The target was bacterial 3-demethylubiquinone-9 3-methyltransferase.

Target sequence: MTKQIYPCLWFDGQAEAAATFYCGIFKNSKITSANPMVVNFELNGQRFTGLNGGPEFRFNEAISFTVDCDNQQEIDHYWNSLIADGGSEGRCGWLKDKFGVSWQIVPSNLAELLSDPAKAEKVMQAFLKMNKFDIATLENV

Starting minibinder sequence: MKKVEKAVDRLEELVNNRAINLKQFIPVLLNIIPAADVYLEQLKKDGESEGYIKREERKAEKLEKRMEKLLLIVVKQEQ

Predicted complex (target, then binder):
């Protein structure tokens, strides 16, 4: 077994608040250790570190976390929860949470929805107008 | 918008050379959209003129149309 690679997320004082926020959203999650400088936590079994490193770095769209969703209930849960309390919506499943971290909340069957040449353009035209993906709309183009 | 246009030009080369499949095309598509959106929002924050912003928005719309056409080509290549 190779050792796991894991993200270190840079915050300006909000590392434990962020970890608590994410742990309330992802089912198999927990904070494993915390002090004022560093928080270790897990989301769906993936290890993370949060570091209160100060104001020098900011998140941007160059890194994003993708959540593949099997149904609309999963999309709605992650979308609504992650944008809560000051997050912002983007198009095509993109969002930025209140800490500035970028997420992509995507149907796991998007390739299947796009695979029919008779529907592919209409499917793309539909989701280019969406922020949160709506699977039923894409199915019924 | 030049950087986003270059990314779409590269995507088109891959499609025309049959060097990209649908599963590979989708992540590229989904990541180009925010690049254009972030660029346009920055123009507004920087106080650029309304006319310039509208011209750049039309360029983004044309790039989306190009990507729609490329998607159809990729889907047909996989048939």
């Amino acid at each position: 077994m190779t050792k796991q690679i894991y993200p270190c997320l840079w915050f300006d004082g909000q590392a434990e608040a962020a970890a608590t926020f994410y742990c309330g959203i992802f089912k198999n999650s927990k904070i494993t250790s915390a002090n004022p400088m560093v928080v270790n936590f897990e989301l769906n079994g993936q290890r993370f570190t949060g570091l209160n490193g100060g104001p020098e770095f900011r998140f941007n769209e160059a890194i994003s976390f993708t959540v593949d969703c099997d149904n609309q209930q999963e999309i709605d849960h992650y979308w609504n929860s992650l944008i809560a309390d000051g997050g912002s919506e983007g198009r095509c499943g993109w969002l930025k949470d209140k800490f500035g971290v970028s997420w992509q909340i995507v149907p796991s069957n998007l390739a299947e929805l796009l695979s029919d040449p008779a529907k592919a353009e209409k499917v793309m035209q539909a989701f280019l107008k969406m922020n949160k993906f709506d699977i039923a709309t894409l199915e019924n183009v | 918008m030049k950087k986003v246009e270059k990314a779409v030009d590269r995507l088109e080369e891959l499609v025309n050379n049959r060097a990209i499949n649908l599963k590979q095309f989708i992540p590229v598509l989904l990541n180009i959209i925010p690049a254009a959106d972030v660029y346009l929002e920055q123009l507004k924050k920087d106080g650029e003129s309304e006319g310039y912003i509208k011209r750049e928005e039309r360029k983004a719309e044309k790039l989306e149309k190009r990507m729609e056409k490329l998607l159809l080509i990729v889907v047909k290549q996989e048939q």

All structures and binding outcomes described here were predicted computationally, and none was measured in an experiment.

## Candidate 1

With K23->T + V75->S, predicted affinity fell sharply. In binder helix 3, V75 had rested against target S115 and P117. Serine kept the P117 contact and hydrogen-bonded to the backbone of target L114 and S115, while binder position 23 lost a marginal contact. The new bonds may not have repaid the loss of nonpolar surface. The starting design remained the incumbent.

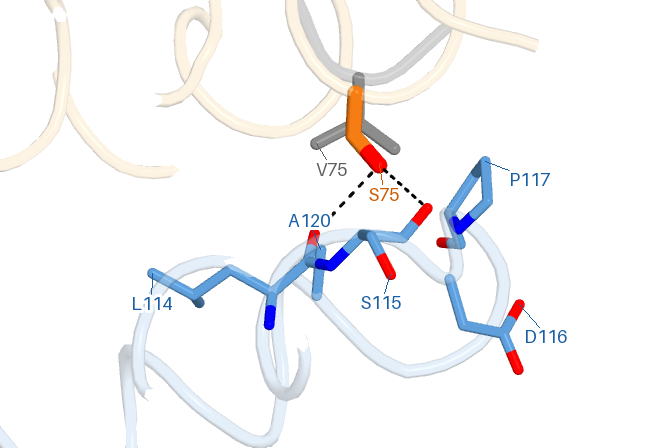
V75->S near target L114, S115 and P117, with the old side chain gray, the new one orange and target residues blue. The close-ups each come from a single predicted structure, whose polar contacts are dashed; the discussion ignores those that don't recur across predictions.

## Candidate 2

P34->N + E68->V raised predicted affinity and became the incumbent. Position 34, in binder helix 2, stayed against target W94. In helix 3, glutamate had contacted target M124, Q125 and L128, hydrogen-bonding to Q125; valine lay against E121 and M124. Removing a negative charge near the target's acidic E121 plausibly helped, as might removing a helical proline, but the effects were not separated.

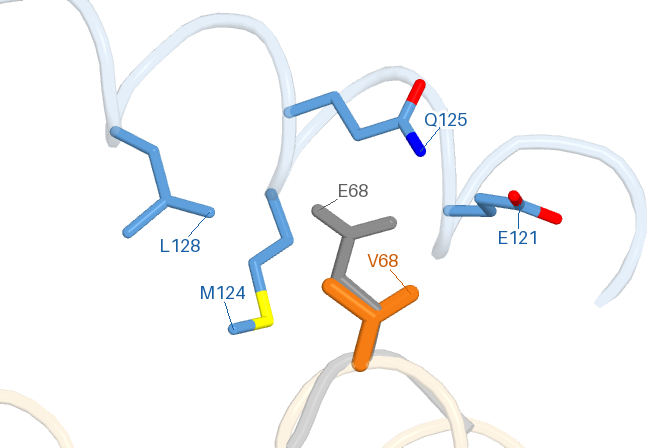
E68->V beside target E121, M124, Q125 and L128.

## Candidate 3

Predicted affinity dropped steeply with L30->Y + I33->V + M67->F + V75->L. Tyrosine kept the backbone hydrogen bond to target W94 and added L110 and F133, and phenylalanine engaged target M124. However, binder position 33 traded target L128 for R91, and position 75 traded P117 for S115. Binder L22 and L71 both lost target L114, suggesting that added bulk disturbed the fit.

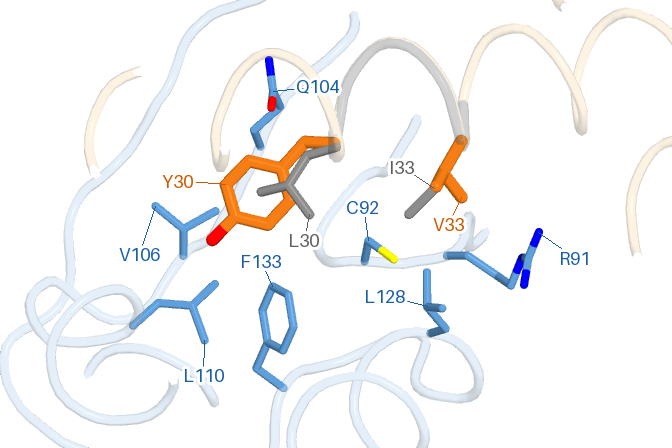
L30->Y + I33->V among target R91, C92, V106, L110 and F133.

## Candidate 4

L22->H + I26->V + L71->Y + V75->A produced a large fall in predicted affinity. Binder L22 and I26 had together covered target L110, A111, L114 and S115; their replacements reached only A111 and L110. Alanine scarcely met target P117. Thinner nonpolar coverage probably outweighed the tyrosine's new hydrogen bond to the target L114 backbone.

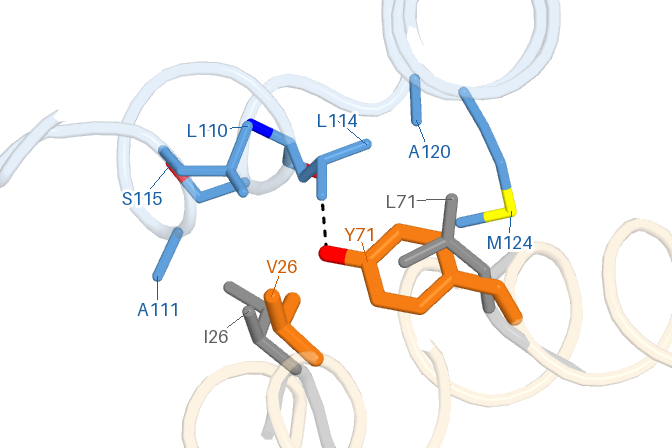
L71->Y + I26->V with target L110, A111, L114, A120 and M124.

## Candidate 5

Predicted affinity was essentially unchanged by L29->A + R55->A + K62->E + L72->Q, and the incumbent stayed. Alanine gave up most of binder L29's contact with target M124 and F127, although binder L30 picked up F127, perhaps compensating. Binder position 72 exchanged contact with target E121 for a hydrogen bond to the P117 backbone. Positions 55 and 62 had no lasting target contact.

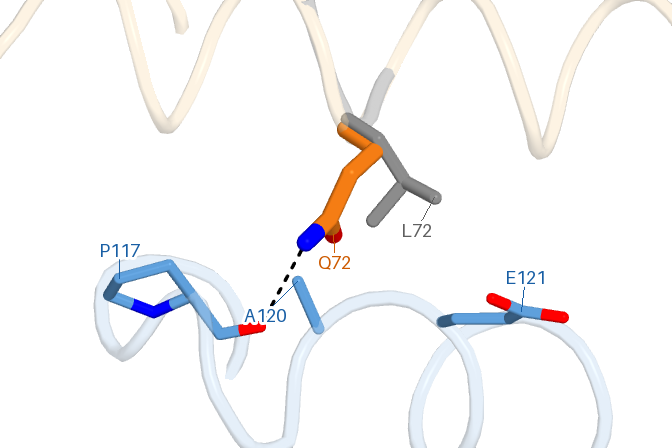
L72->Q near target P117, A120 and E121.

## Candidate 6

For L22->F + N34->S + V38->I + E64->R, predicted affinity fell sharply. The binder could not be placed reliably, so its new contacts were unknown. In the incumbent, L22 had met target A111, L114 and S115, N34 target W94, and V38 target E61. Binder E64 had formed a salt bridge with target R91, which arginine would be expected to repel.

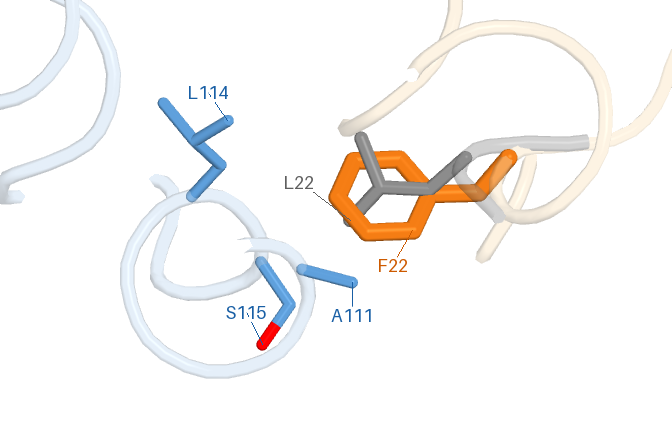
L22->F with target A111, L114 and S115.

## Candidate 7

I26->Y + E64->L + V75->N + Q79->V lowered predicted affinity greatly. Leucine touched target L128 but could not retain the salt bridge to R91. Binder position 26 lost target L114, and the terminal position 79 lost P117. Asparagine hydrogen-bonded to the target L114 backbone, apparently too little to offset these losses.

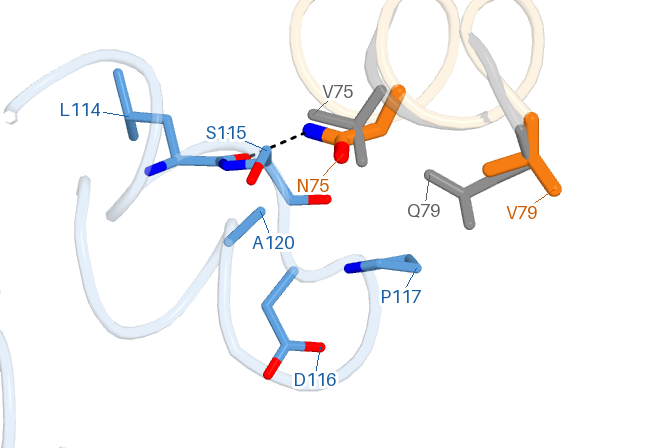
V75->N + Q79->V beside target L114, S115 and P117.

## Candidate 8

Predicted affinity rose with K6->A + D9->N + L29->V + K65->Q, and all four were carried forward in the new incumbent. Glutamine hydrogen-bonded to target Q125, where lysine had made no stable contact. Valine largely withdrew from target M124 and F127, and binder I33 regained target R91. The new hydrogen bond was a plausible contributor, though not isolated; the two helix 1 positions stayed off the interface.

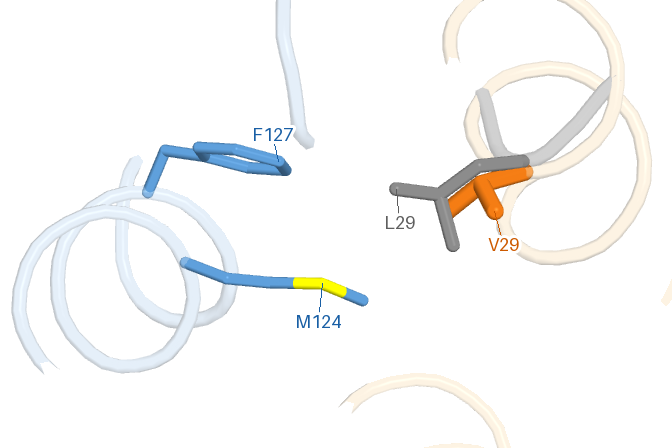
L29->V near target M124 and F127.

## Candidate 9

L30->F + L71->I reduced predicted affinity. Phenylalanine retained leucine's contacts and added target C92, L110 and F133, while isoleucine added target E121. Meanwhile, binder N31 lost target W94 and binder E64 lost target L128. The wider contact did not explain the fall, although the ring may have displaced its neighbours.

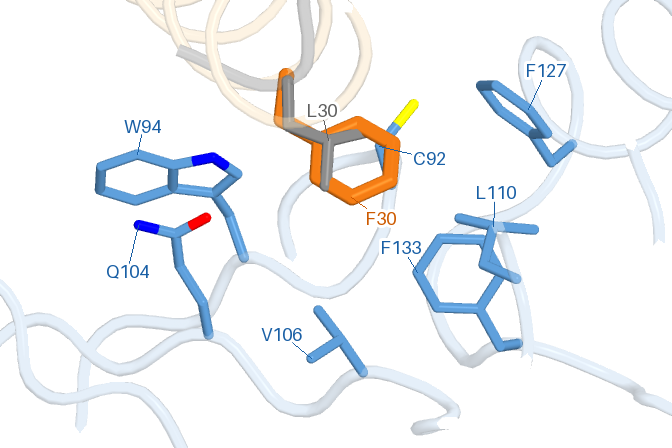
L30->F among target C92, W94, V106, L110, F127 and F133.

## Candidate 10

A steep fall in predicted affinity followed I26->N + L30->F. The phenylalanine made the same contacts as in candidate 9, but asparagine kept only target L110, losing A111 and L114. The larger fall here suggested that a polar side chain at binder position 26 was poorly suited to this nonpolar patch.

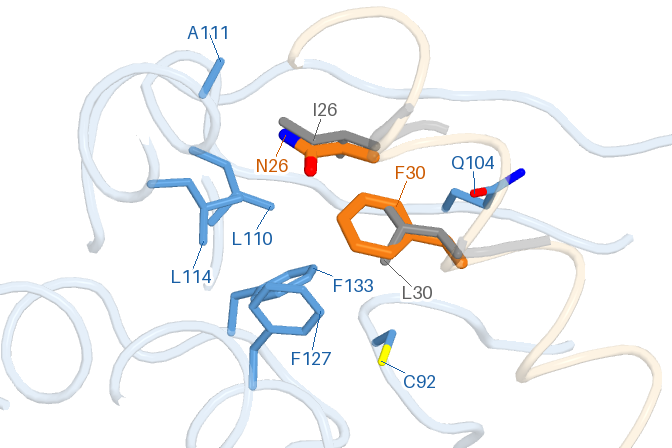
L30->F + I26->N with target L110, A111, L114, F127 and F133.

## Candidate 11

With L22->D + N34->R + E64->R + V75->A, predicted affinity fell far below the incumbent's. Binder R34 gained a salt bridge to target E61 but approached the positive target K96. Binder R64 faced target R91 with a like charge, replacing a salt bridge, and aspartate lost most of L22's contact with the target helix. Repulsion and lost packing probably both contributed.

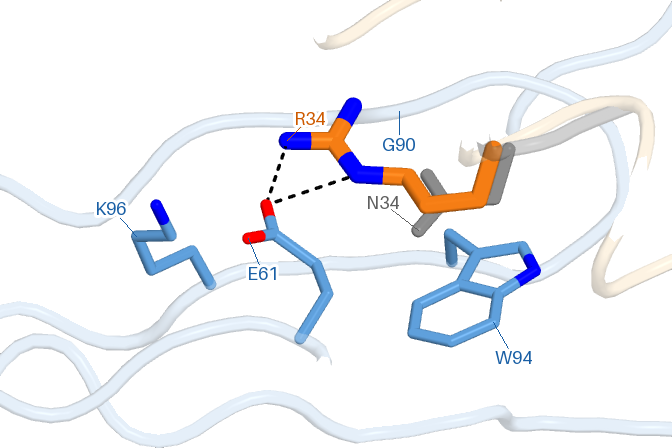
N34->R near target E61, W94 and K96.

## Candidate 12

N34->M + V68->Y sent predicted affinity sharply down. Both side chains reached further, methionine adding target E61 and tyrosine adding target Q125 and L128. Yet binder Q65 lost its hydrogen bond to Q125, and binder N31 and L72 lost target W94 and E121, respectively. The larger residues may have crowded out existing interactions.

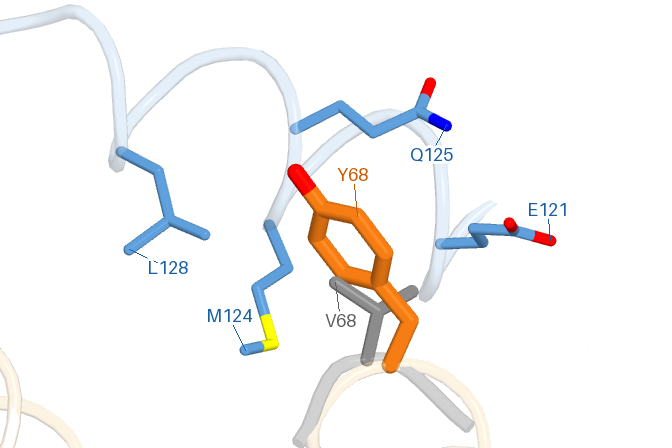
V68->Y beside target E121, M124, Q125 and L128.

## Candidate 13

Predicted affinity fell with K23->V + E64->K. Binder position 23 only grazed target A111 before and after. Lysine at 64 still touched target L128 but placed a positive charge beside R91 in place of the salt bridge. With no other contact altered, charge reversal was the likeliest cause.

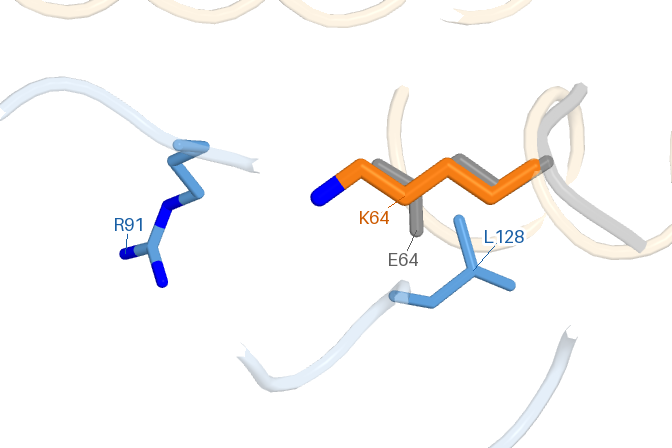
E64->K with target R91 and L128.

## Candidate 14

A6->K + N16->K + Q65->K + V68->E lowered predicted affinity. The helix 1 lysines stayed clear of the target. Binder position 65 lost its hydrogen bond to target Q125, while glutamate at 68 formed one and traded target E121 for L128. These reversions supported a preference for neutral residues at 65 and 68, without showing which mattered more.

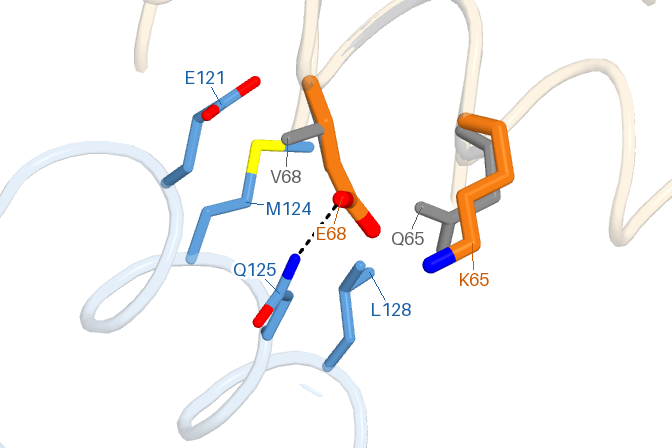
V68->E + Q65->K near target E121, M124, Q125 and L128.

## Candidate 15

Under L22->W + Q65->M + L72->Q + Q79->V, predicted affinity dropped substantially. Tryptophan kept target A111 and S115 but missed L114, which binder L71 also lost, so the ring may have been too large for the site. Methionine gave up the hydrogen bond to target Q125, and binder positions 72 and 79 retained only glancing contacts.

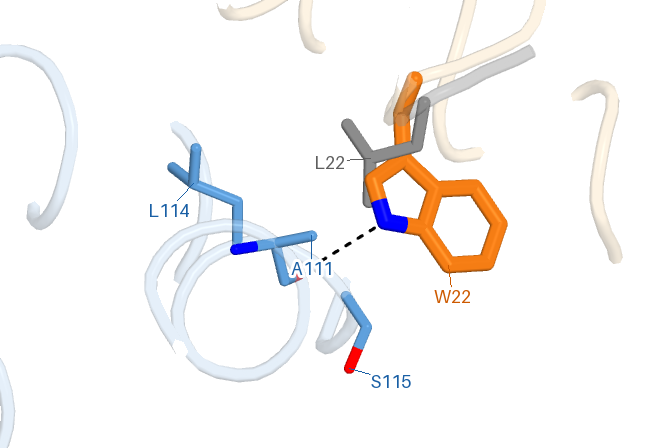
L22->W beside target A111, L114 and S115.

## Candidate 16

Q65->K + M67->N brought a fall in predicted affinity. Binder position 67 remained at the fringe of target M124, whereas lysine lost the hydrogen bond to target Q125, and binder I33 left target R91. This again pointed to a useful role for glutamine, though asparagine might also have destabilized helix 3.

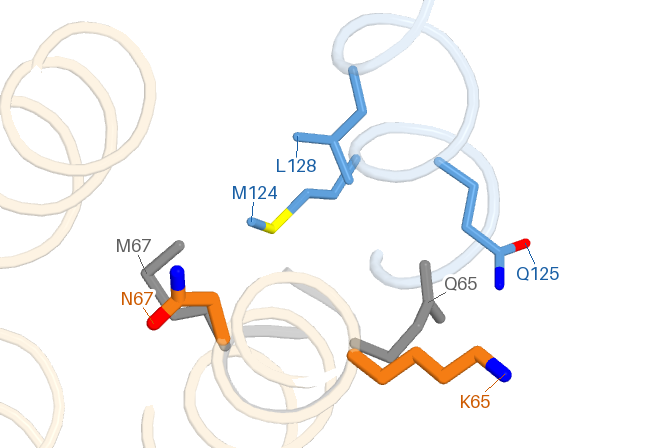
Q65->K + M67->N with target M124, Q125 and L128.

## Candidate 17

Predicted affinity fell steeply with L30->I + N34->L + D37->E + V38->A. Binder position 30 lost its backbone hydrogen bond to target W94 and exchanged V106 for C92, and alanine no longer reached target E61. Binder L34 still met W94, and E37 preserved the salt bridge to target R91. Isoleucine's branching near the backbone may have shifted helix 2, whose N31 also left W94.

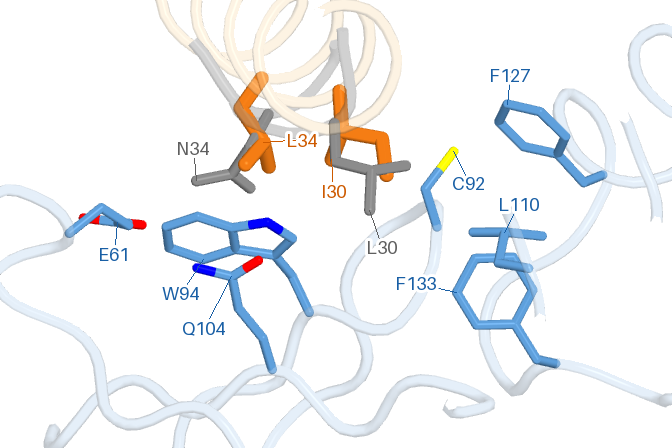
L30->I + N34->L among target E61, C92, W94 and F127.

## Candidate 18

E64->V + V68->A caused a large drop in predicted affinity. Valine at 64 kept target L128 but forfeited the R91 salt bridge, while alanine kept target M124 and lost E121. No contact was gained, and the missing charge pair and reduced packing could each have contributed.

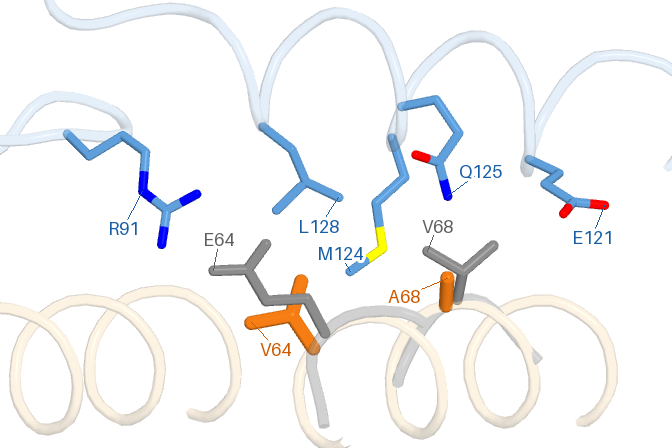
E64->V + V68->A near target R91, E121, M124 and L128.

## Candidate 19

With V29->F + N34->K + Q65->D + V75->I, predicted affinity fell heavily. Phenylalanine spread across target M124, F127 and L128, lysine added target E61, and isoleucine kept target P117. However, aspartate lost the hydrogen bond to target Q125, and binder L22, N31 and I33 lost target L114, W94 and C92, respectively. The added bulk may have unseated helix 2.

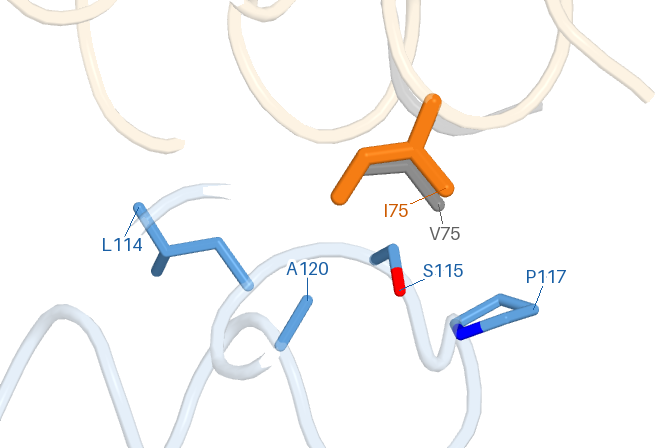
V75->I beside target L114, S115, P117 and A120.

## The final design

Candidate 8 was the best overall, with a confidently modelled interface and predicted affinity far above that of the starting design. It carried K6->A + D9->N + L29->V + P34->N + K65->Q + E68->V.

Final sequence: MKKVEAAVNRLEELVNNRAINLKQFIPVVLNIINAADVYLEQLKKDGESEGYIKREERKAEKLEQRMVKLLLIVVKQEQ

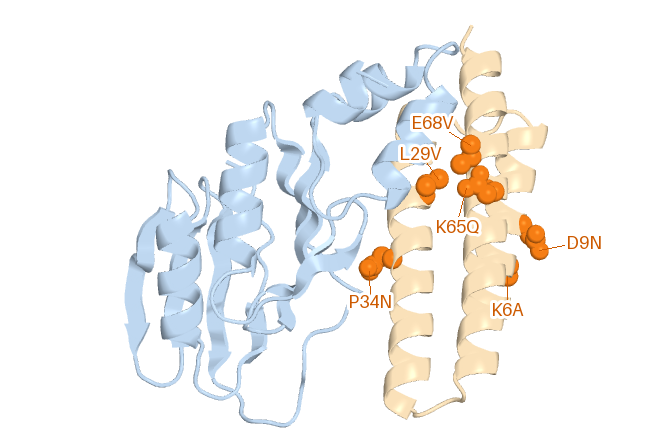
The final complex, with the target pale blue, the binder pale orange and side chains that differ from the start as orange spheres.

## What the predictions favored

Because every candidate combined substitutions, preferences at single positions were inferred. The predictions favored medium-sized aliphatic side chains at the binder's core contacts: L22, I26 and L71 around target L114, L30 against target V106 and F127, I33 against target C92 and L128, and V75 on target P117. Binder L30 also supplied a backbone hydrogen bond to target W94, which N31 and N34 contacted as well.

Around this core, they favored acidic residues at binder 37 and 64 paired with target R91, the evidence being stronger for 64. They also favored glutamine at 65 to hydrogen-bond with target Q125, and a compact, neutral valine at 68 beside target E121 and M124. Binder position 29 tolerated small side chains.

The predictions argued against removing or reversing the charge at binder 64, placing polar residues at 22, 26 or 75, and putting aromatic rings at 22, 26, 29, 30 or 68. Larger side chains often touched more of the target while established contacts disappeared and predicted affinity fell.